A phenylalanine on a β-strand of the target, a bacterial lysophospholipase, serves the starting minibinder in two ways: its backbone pairs with a binder strand, and its ring lies against tryptophan and leucine side chains. Neighbouring helices and loops complete the site.

Target sequence: MENDAMAGRSSRTFIDEGRWDGVCAALKPGDFLFIQFGHNDGGAINTEKARGTIPGNGDESKVYKMETTKRNQVVYSYGWYIRKYIRDARLKGAVPVVVSPVPRDRWKDGKVERNDNSYGKWAKEAAEMEGAFFIDVNKLVADKYDAMGHDEVTKLFMADHTHTKYQGALLNASIIMEGVRSLSQLGLNKYVK

Starting binder, 63 residues: MDDDDELRYLRIGGARFRYRLYTSARDDRALSWADFFDDDGRLRPTPPDSSSLQSAILILSPE

The predicted pose of the binder on its target:
């Protein structure tokens, strides 16, 4: 329970804390690497949990003093980190697949809020720039949520409107698998004997 | 002594993959979308009650 504040690393802090180095050590040629970040990248960059990234998919960077560690560090854009994951995976012979974030239980004018002008857009751009596979889970799940409607979707979420209950996780997992299966028709099957 | 003594598998399209999950969460109880499916690609009847999907890195290794 106390780990909620430590859970949910961003695209940056996953690298900063050595987790990405561990993944890279485990990658083998022919592996498929699914990359899904975004929910935590929107947080504060150097205050509070200090896990944010610069919004966007540019090459800008800035030096921040991290209130958590009291150290200066360079922080890049969200998309810059996604592009780094893609390039690093390819150096190991892996096939990168970028996955946009699932939507939260937030609504405007009867429609669930999407990330098609934010982290979903930037994930897609990063994948396109690097020529990586992309599964637009944000769109796929949001389309389903819009069809179900606000009242039914809210029943699938915890009180924080961000974490799902079991049935919501099941729905989202099913939709993600549909997206993965569609991608496999285009390429994944040729790596299996 | 191998950390992968309890291998996890997932079937996609007629192909079978071994998978490893590296969640953004620090605790070992975080789940990915892959954890909701059995070896044959069917939804598990009873996933853990406190399940939530996490932003994650997932490796699928062809078998």

All structures and outcomes here are computed, with each verdict resting on a model's prediction of the interface and none on an experiment. Every mutant is made from, and compared with, the parent, meaning the best design up to that point.

The first mutant is I12F/D27R/L53F. Binder I12 rests on the target's helical V180 and R181, binder L53 lies against target A169, N172 and A173, and binder D27 has no lasting contact. By the model, this mutant is less likely to bind, and it is dropped. It cannot be placed reliably on the target, so crowding by the larger rings is only a conjecture.

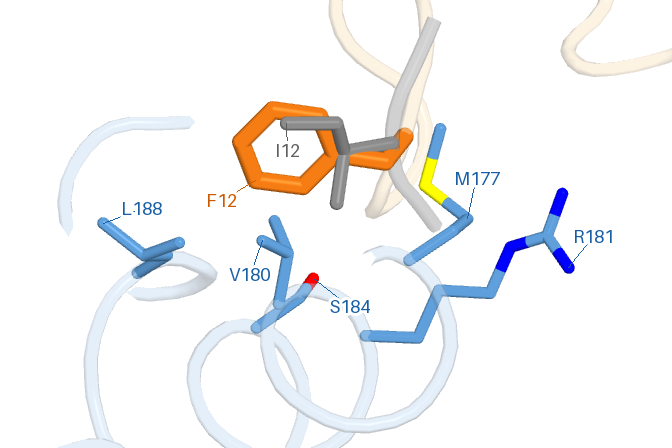
I12F, with the old side chain in gray, the new one in orange and target residues including M177, V180 and R181 in blue. In every panel, a dashed line is a polar contact in that particular model; the text goes by what most predictions agree on, which may be fewer bonds.

Q54T shortens a loop residue that grazes target Q36. The predicted chance of binding is about the same, and the parent stays. Threonine also just brushes Q36, suggesting that neither side chain contributes much.

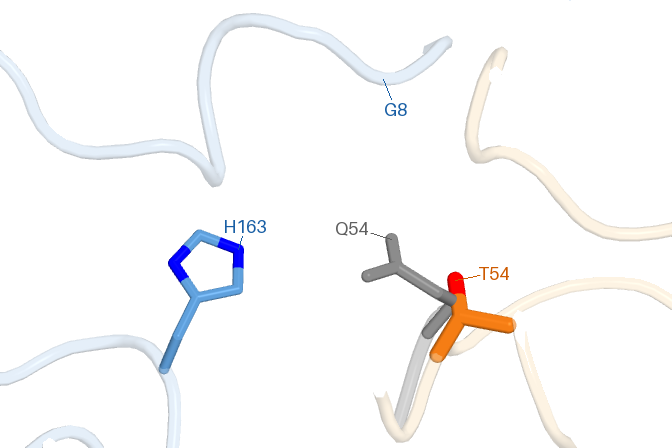
Q54T with target G8 and H163.

S55D replaces a loop serine in faint contact with target Q36 through H39. The model finds the mutant more likely to bind, and it becomes the parent. Aspartate settles against target Q36, F37 and H39 and hydrogen-bonds to the G38 and H39 backbone and the H39 side chain. A carboxylate accepts hydrogen bonds well, which probably suits this loop's backbone NH groups.

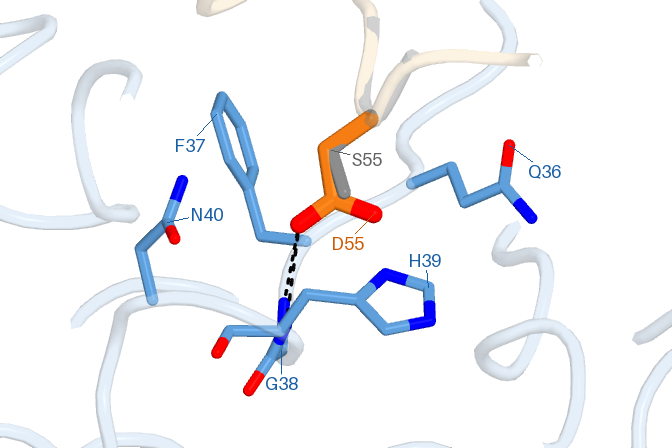
S55D beside target residues Q36 through N40.

S51V/D55T changes that aspartate along with binder S51, which hydrogen-bonds to the backbone of target T164 and Y166. Binding becomes less likely in the model, so neither swap is kept. Valine only skims target Y166 and A169, while threonine makes just a backbone hydrogen bond to Q36. The polar contacts lost at either position could be responsible.

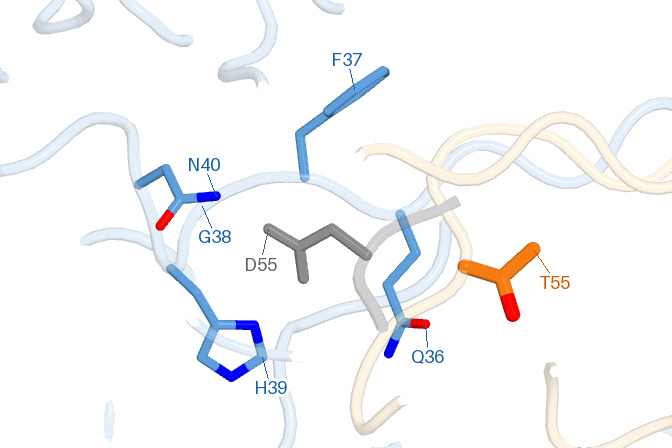
D55T with target Q36, F37, G38 and H39.

In A25E/R26D/E63L, the old A25 bonds through its backbone to target R9, binder R26 forms a salt bridge with target E17 while lying against the like-charged R9, and the binder's terminal E63 is free. The model sees little difference, and the parent stands. The new E25 touches target A7, and D26 forms salt bridges with target R9 and R19, perhaps merely trading one set of contacts for another.

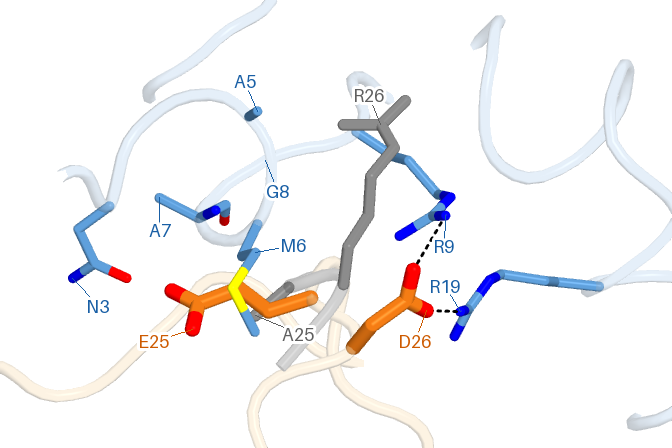
R26D and A25E near target A7, R9 and R19.

R20N removes a strand arginine that forms a salt bridge with target D31 and a hydrogen bond to the A26 backbone. This mutant is predicted to be less likely to bind and is set aside. Asparagine holds neither contact, presumably for want of reach and positive charge.

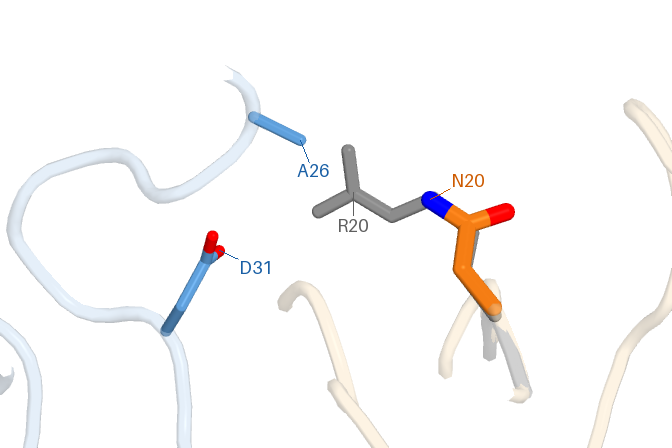
R20N with target A26 and D31.

R26Q/A56P alters the arginine beside target R9 and E17, and a strand alanine whose backbone pairs with target Q36. The modelled likelihood of binding falls sharply, and the swaps are discarded. Glutamine touches R9 without the salt bridge, proline retains a backbone bond to Q36, and binder I57 loses target W20. Proline, rigid and lacking an amide hydrogen, may distort the strand, though its effect is not isolated.

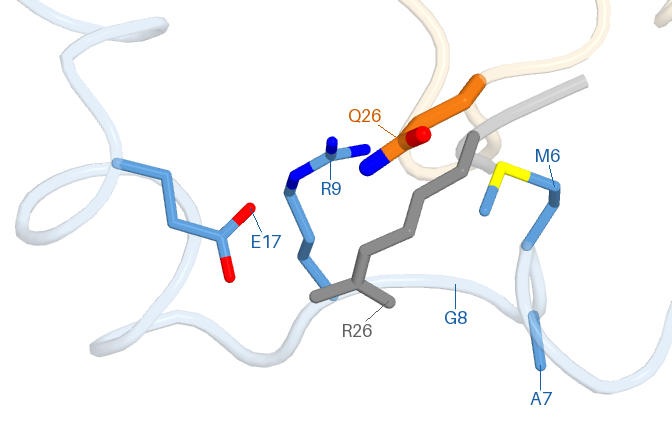
R26Q among target A7, G8, R9 and E17.

R29N changes a loop residue with no settled partner on the target. The mutant is about as likely to bind as the parent, by the model, and is not adopted. Asparagine likewise stays clear of the interface.

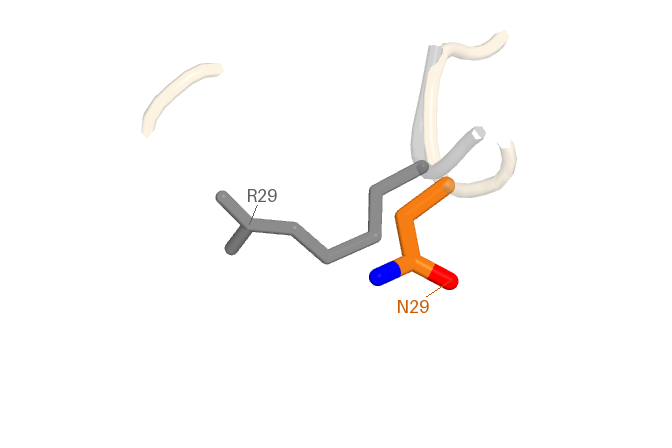
R29N, with no target residue near enough to draw.

D49M also changes a loop residue without a regular target contact. The model rates binding less likely, and aspartate is retained. Methionine finds no partner either, so the contacts leave this result unexplained.

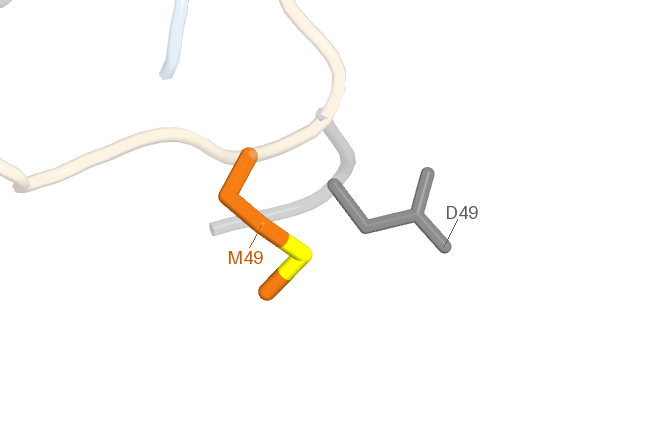
D49M, with no target residue within drawing range.

Y22R/F37V/L58V affects three packing residues: binder Y22 on target F14 and V23, binder F37 on target A173 and M177, and binder L58 on target F34. Predicted to be far less likely to bind, the mutant is rejected. R22 keeps only target V23, V37 keeps only target M177, and V58 pairs with the F34 backbone but no longer packs against the residue. Thinner hydrophobic packing is the likely cause, although no single swap can be blamed.

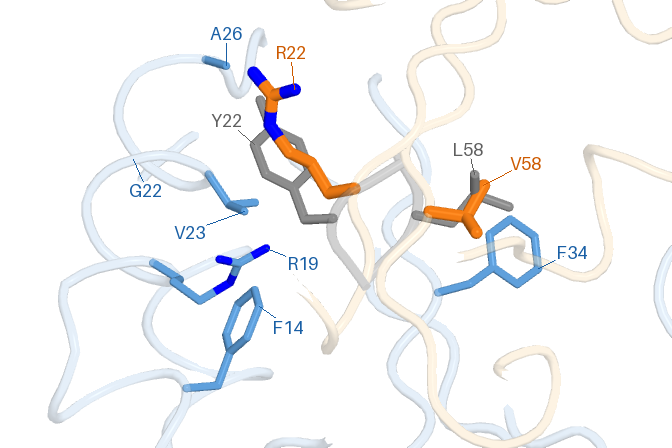
Y22R and L58V with target F14, V23 and F34.

G13N/S24A/P48E lies in the binder's loops, where G13 and P48 lack steady contacts and S24 rests on target R9 and bonds to it through the backbone. By the model, binding is more likely, and all three swaps pass into the parent. N13 lies against target R181 and hydrogen-bonds to the R181 and L186 backbone, A24 preserves the R9 contacts, and E48 grazes target Y166. The asparagine's bonds are a plausible source of the gain, but the swaps are not tested separately.

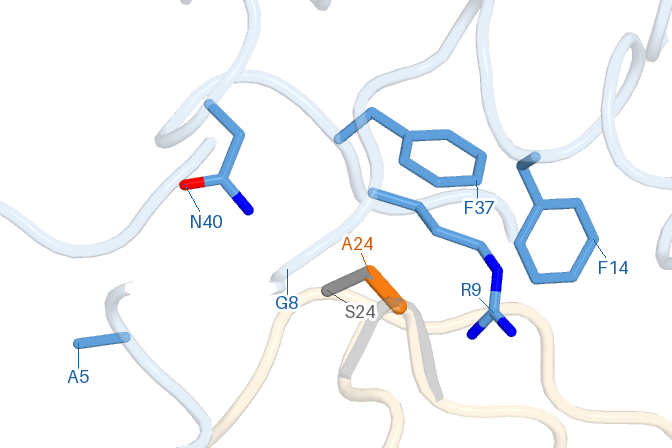
S24A near target G8, R9, F14 and F37.

E63L, now alone, replaces the terminal glutamate, which has no stable contact in this parent. The prediction hardly moves, and the parent is kept. Leucine is equally unengaged.

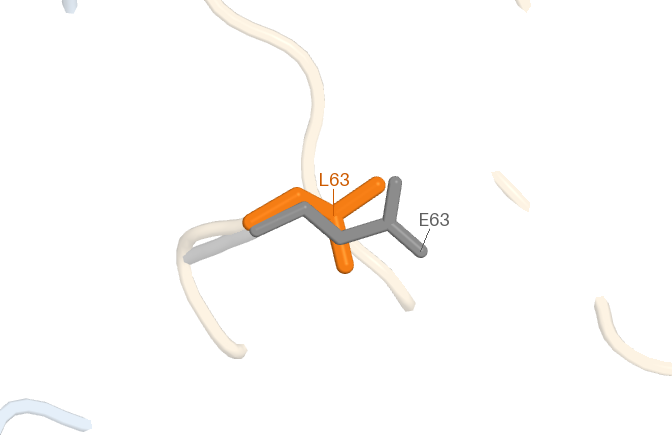
E63L, with no target residue close enough to show.

N13W/A24W/E48W puts tryptophan at the positions that meet target R181 and L186, R9 and, lightly, Y166. The model makes this mutant much less likely to bind, and it goes no further. W13 spreads over a target patch including F32, V180 and V192, while binder I12 loses V180 and R181. W24 exchanges target R9 for F14, and W48 finds no partner. The added bulk seems to displace existing contacts.

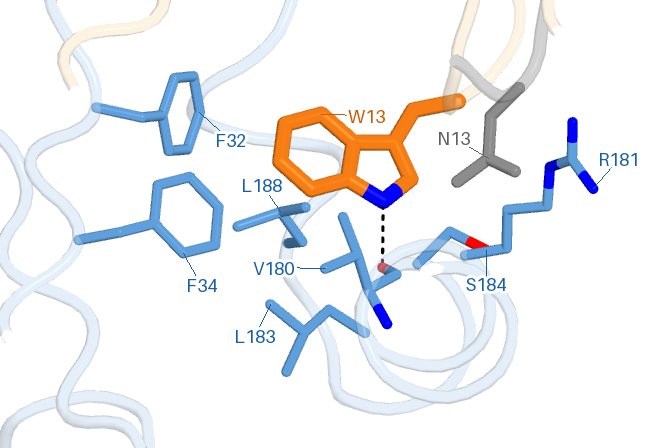
N13W with target F32, V180, R181 and L183.

In T23P/S52L, the original threonine makes a backbone hydrogen bond to target R19, and the serine touches target H163 and bonds to the T164 backbone. The pair is more likely to bind, according to the model, and is carried forward. P23 just brushes target F14, whereas L52 lies on target A169 and N172, and binder Q54 now reaches target H39 and T162. Leucine may seat the loop better against the helix, though proline could also contribute.

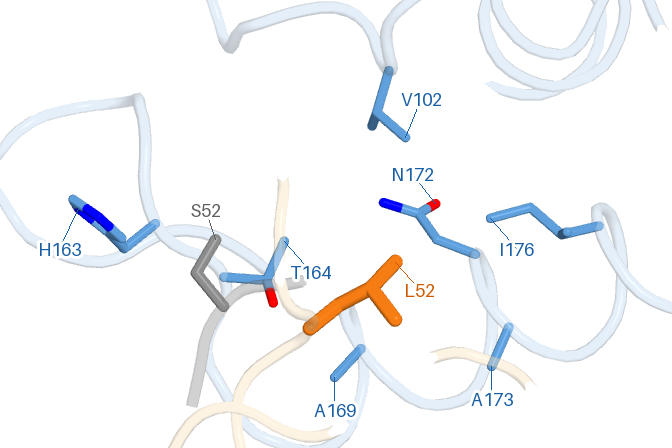
S52L beside target H163, T164, A169 and N172.

A15R/Y22F/E63L changes an alanine against target G187 and K190, a tyrosine on target V23, and the terminal glutamate, whose backbone now bonds to K190. Modelled binding is about as likely as before, so the parent remains. Arginine touches and hydrogen-bonds to G187, leucine loses the K190 bond, and phenylalanine keeps V23, suggesting that the tyrosine hydroxyl is dispensable.

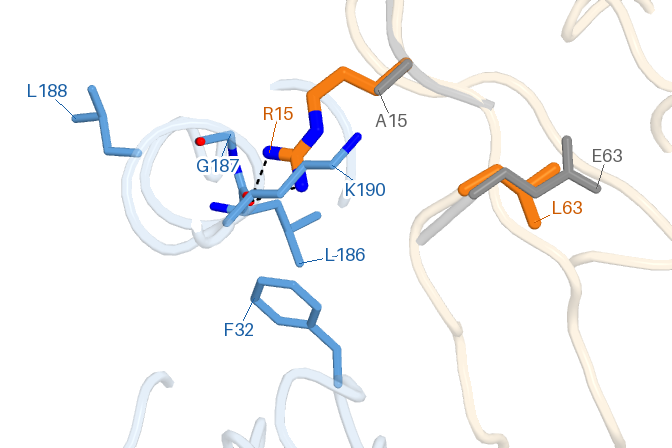
A15R and E63L near target L186, G187 and K190.

I12A trims a strand residue nestled among target M177, V180, R181 and L186. Binding is far less likely by the model, and isoleucine stays. Alanine has no lasting contact, and neighbouring binder N13 loses its hold on target R181 and L186. The branched hydrophobic side chain appears to anchor this whole segment.

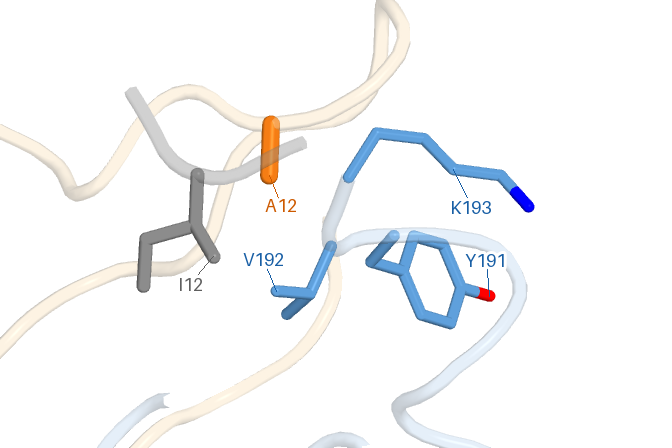
I12A, with the old binder laid onto the new pose, and target Y191, V192 and K193.

D55Q replaces the aspartate that lies against target Q36 and F37 and bonds to G38 and H39. The model judges the mutant similarly likely to bind, and it is not taken up. Glutamine keeps the bonds to the G38 and H39 backbone, which implies that reaching this backbone matters more than carrying a charge.

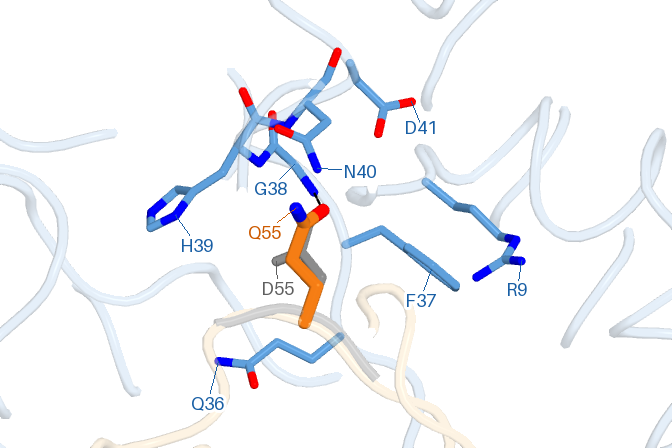
D55Q with target Q36, F37, G38 and H39.

E63L is tried alone again, in a parent whose terminal backbone bonds to target K190. The predicted likelihood of binding is essentially unchanged, and glutamate stays. Leucine gives up that bond, which therefore seems to count for little.

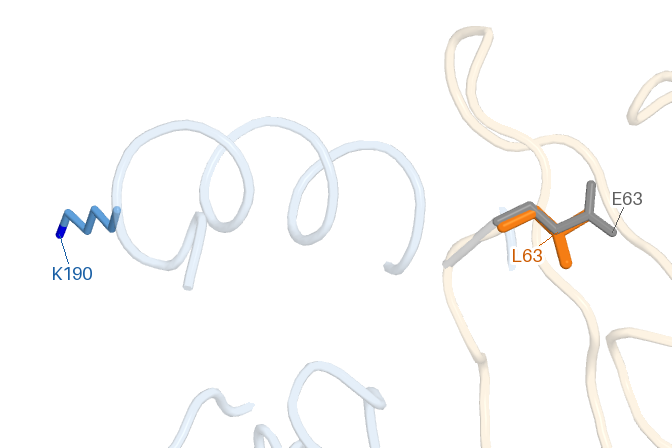
E63L beside target K190.

The best design overall is the parent that emerges from T23P/S52L. It carries G13N/T23P/S24A/P48E/S52L/S55D and is, by the model, far more likely to bind than the starting binder, with a confidently predicted interface.

Final sequence: MDDDDELRYLRINGARFRYRLYPAARDDRALSWADFFDDDGRLRPTPEDSSLLQDAILILSPE

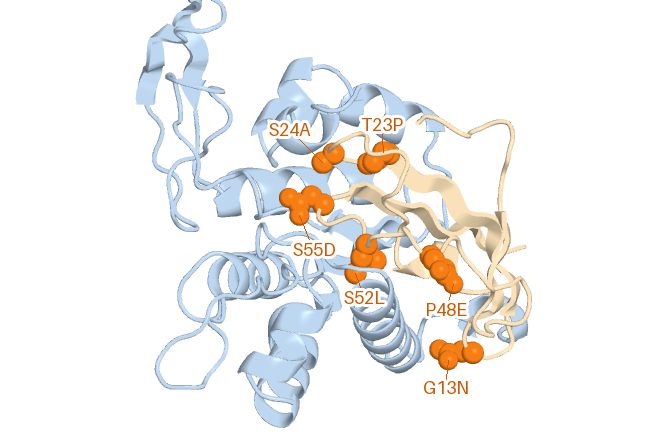
The final complex, with the target in pale blue, the binder in pale orange and side chains that differ from the start as orange spheres.

Against this target, the predictions favor a binder strand, residues 56 to 60, paired with target F32 to Q36 and flanked by hydrophobic packing. Binder I12 is the clearest anchor, and binder W33 and I57 are extensively packed though untested. Combined swaps suggest keeping aromatic rings at binder positions 22 and 37 and leucines at 52 and 58. Among polar residues, the model favors arginine at 20 for target D31, aspartate or glutamine at 55 for the target's G38 and H39 backbone and, less certainly, asparagine at 13. Binder positions 29, 54 and 63 tolerate the swaps tried, while aspartate is preferred to methionine at 49 for no evident reason. The predictions argue against shrinking the hydrophobic anchors and, on evidence from combined swaps only, against proline in the paired strand or tryptophans at binder positions 13, 24 and 48.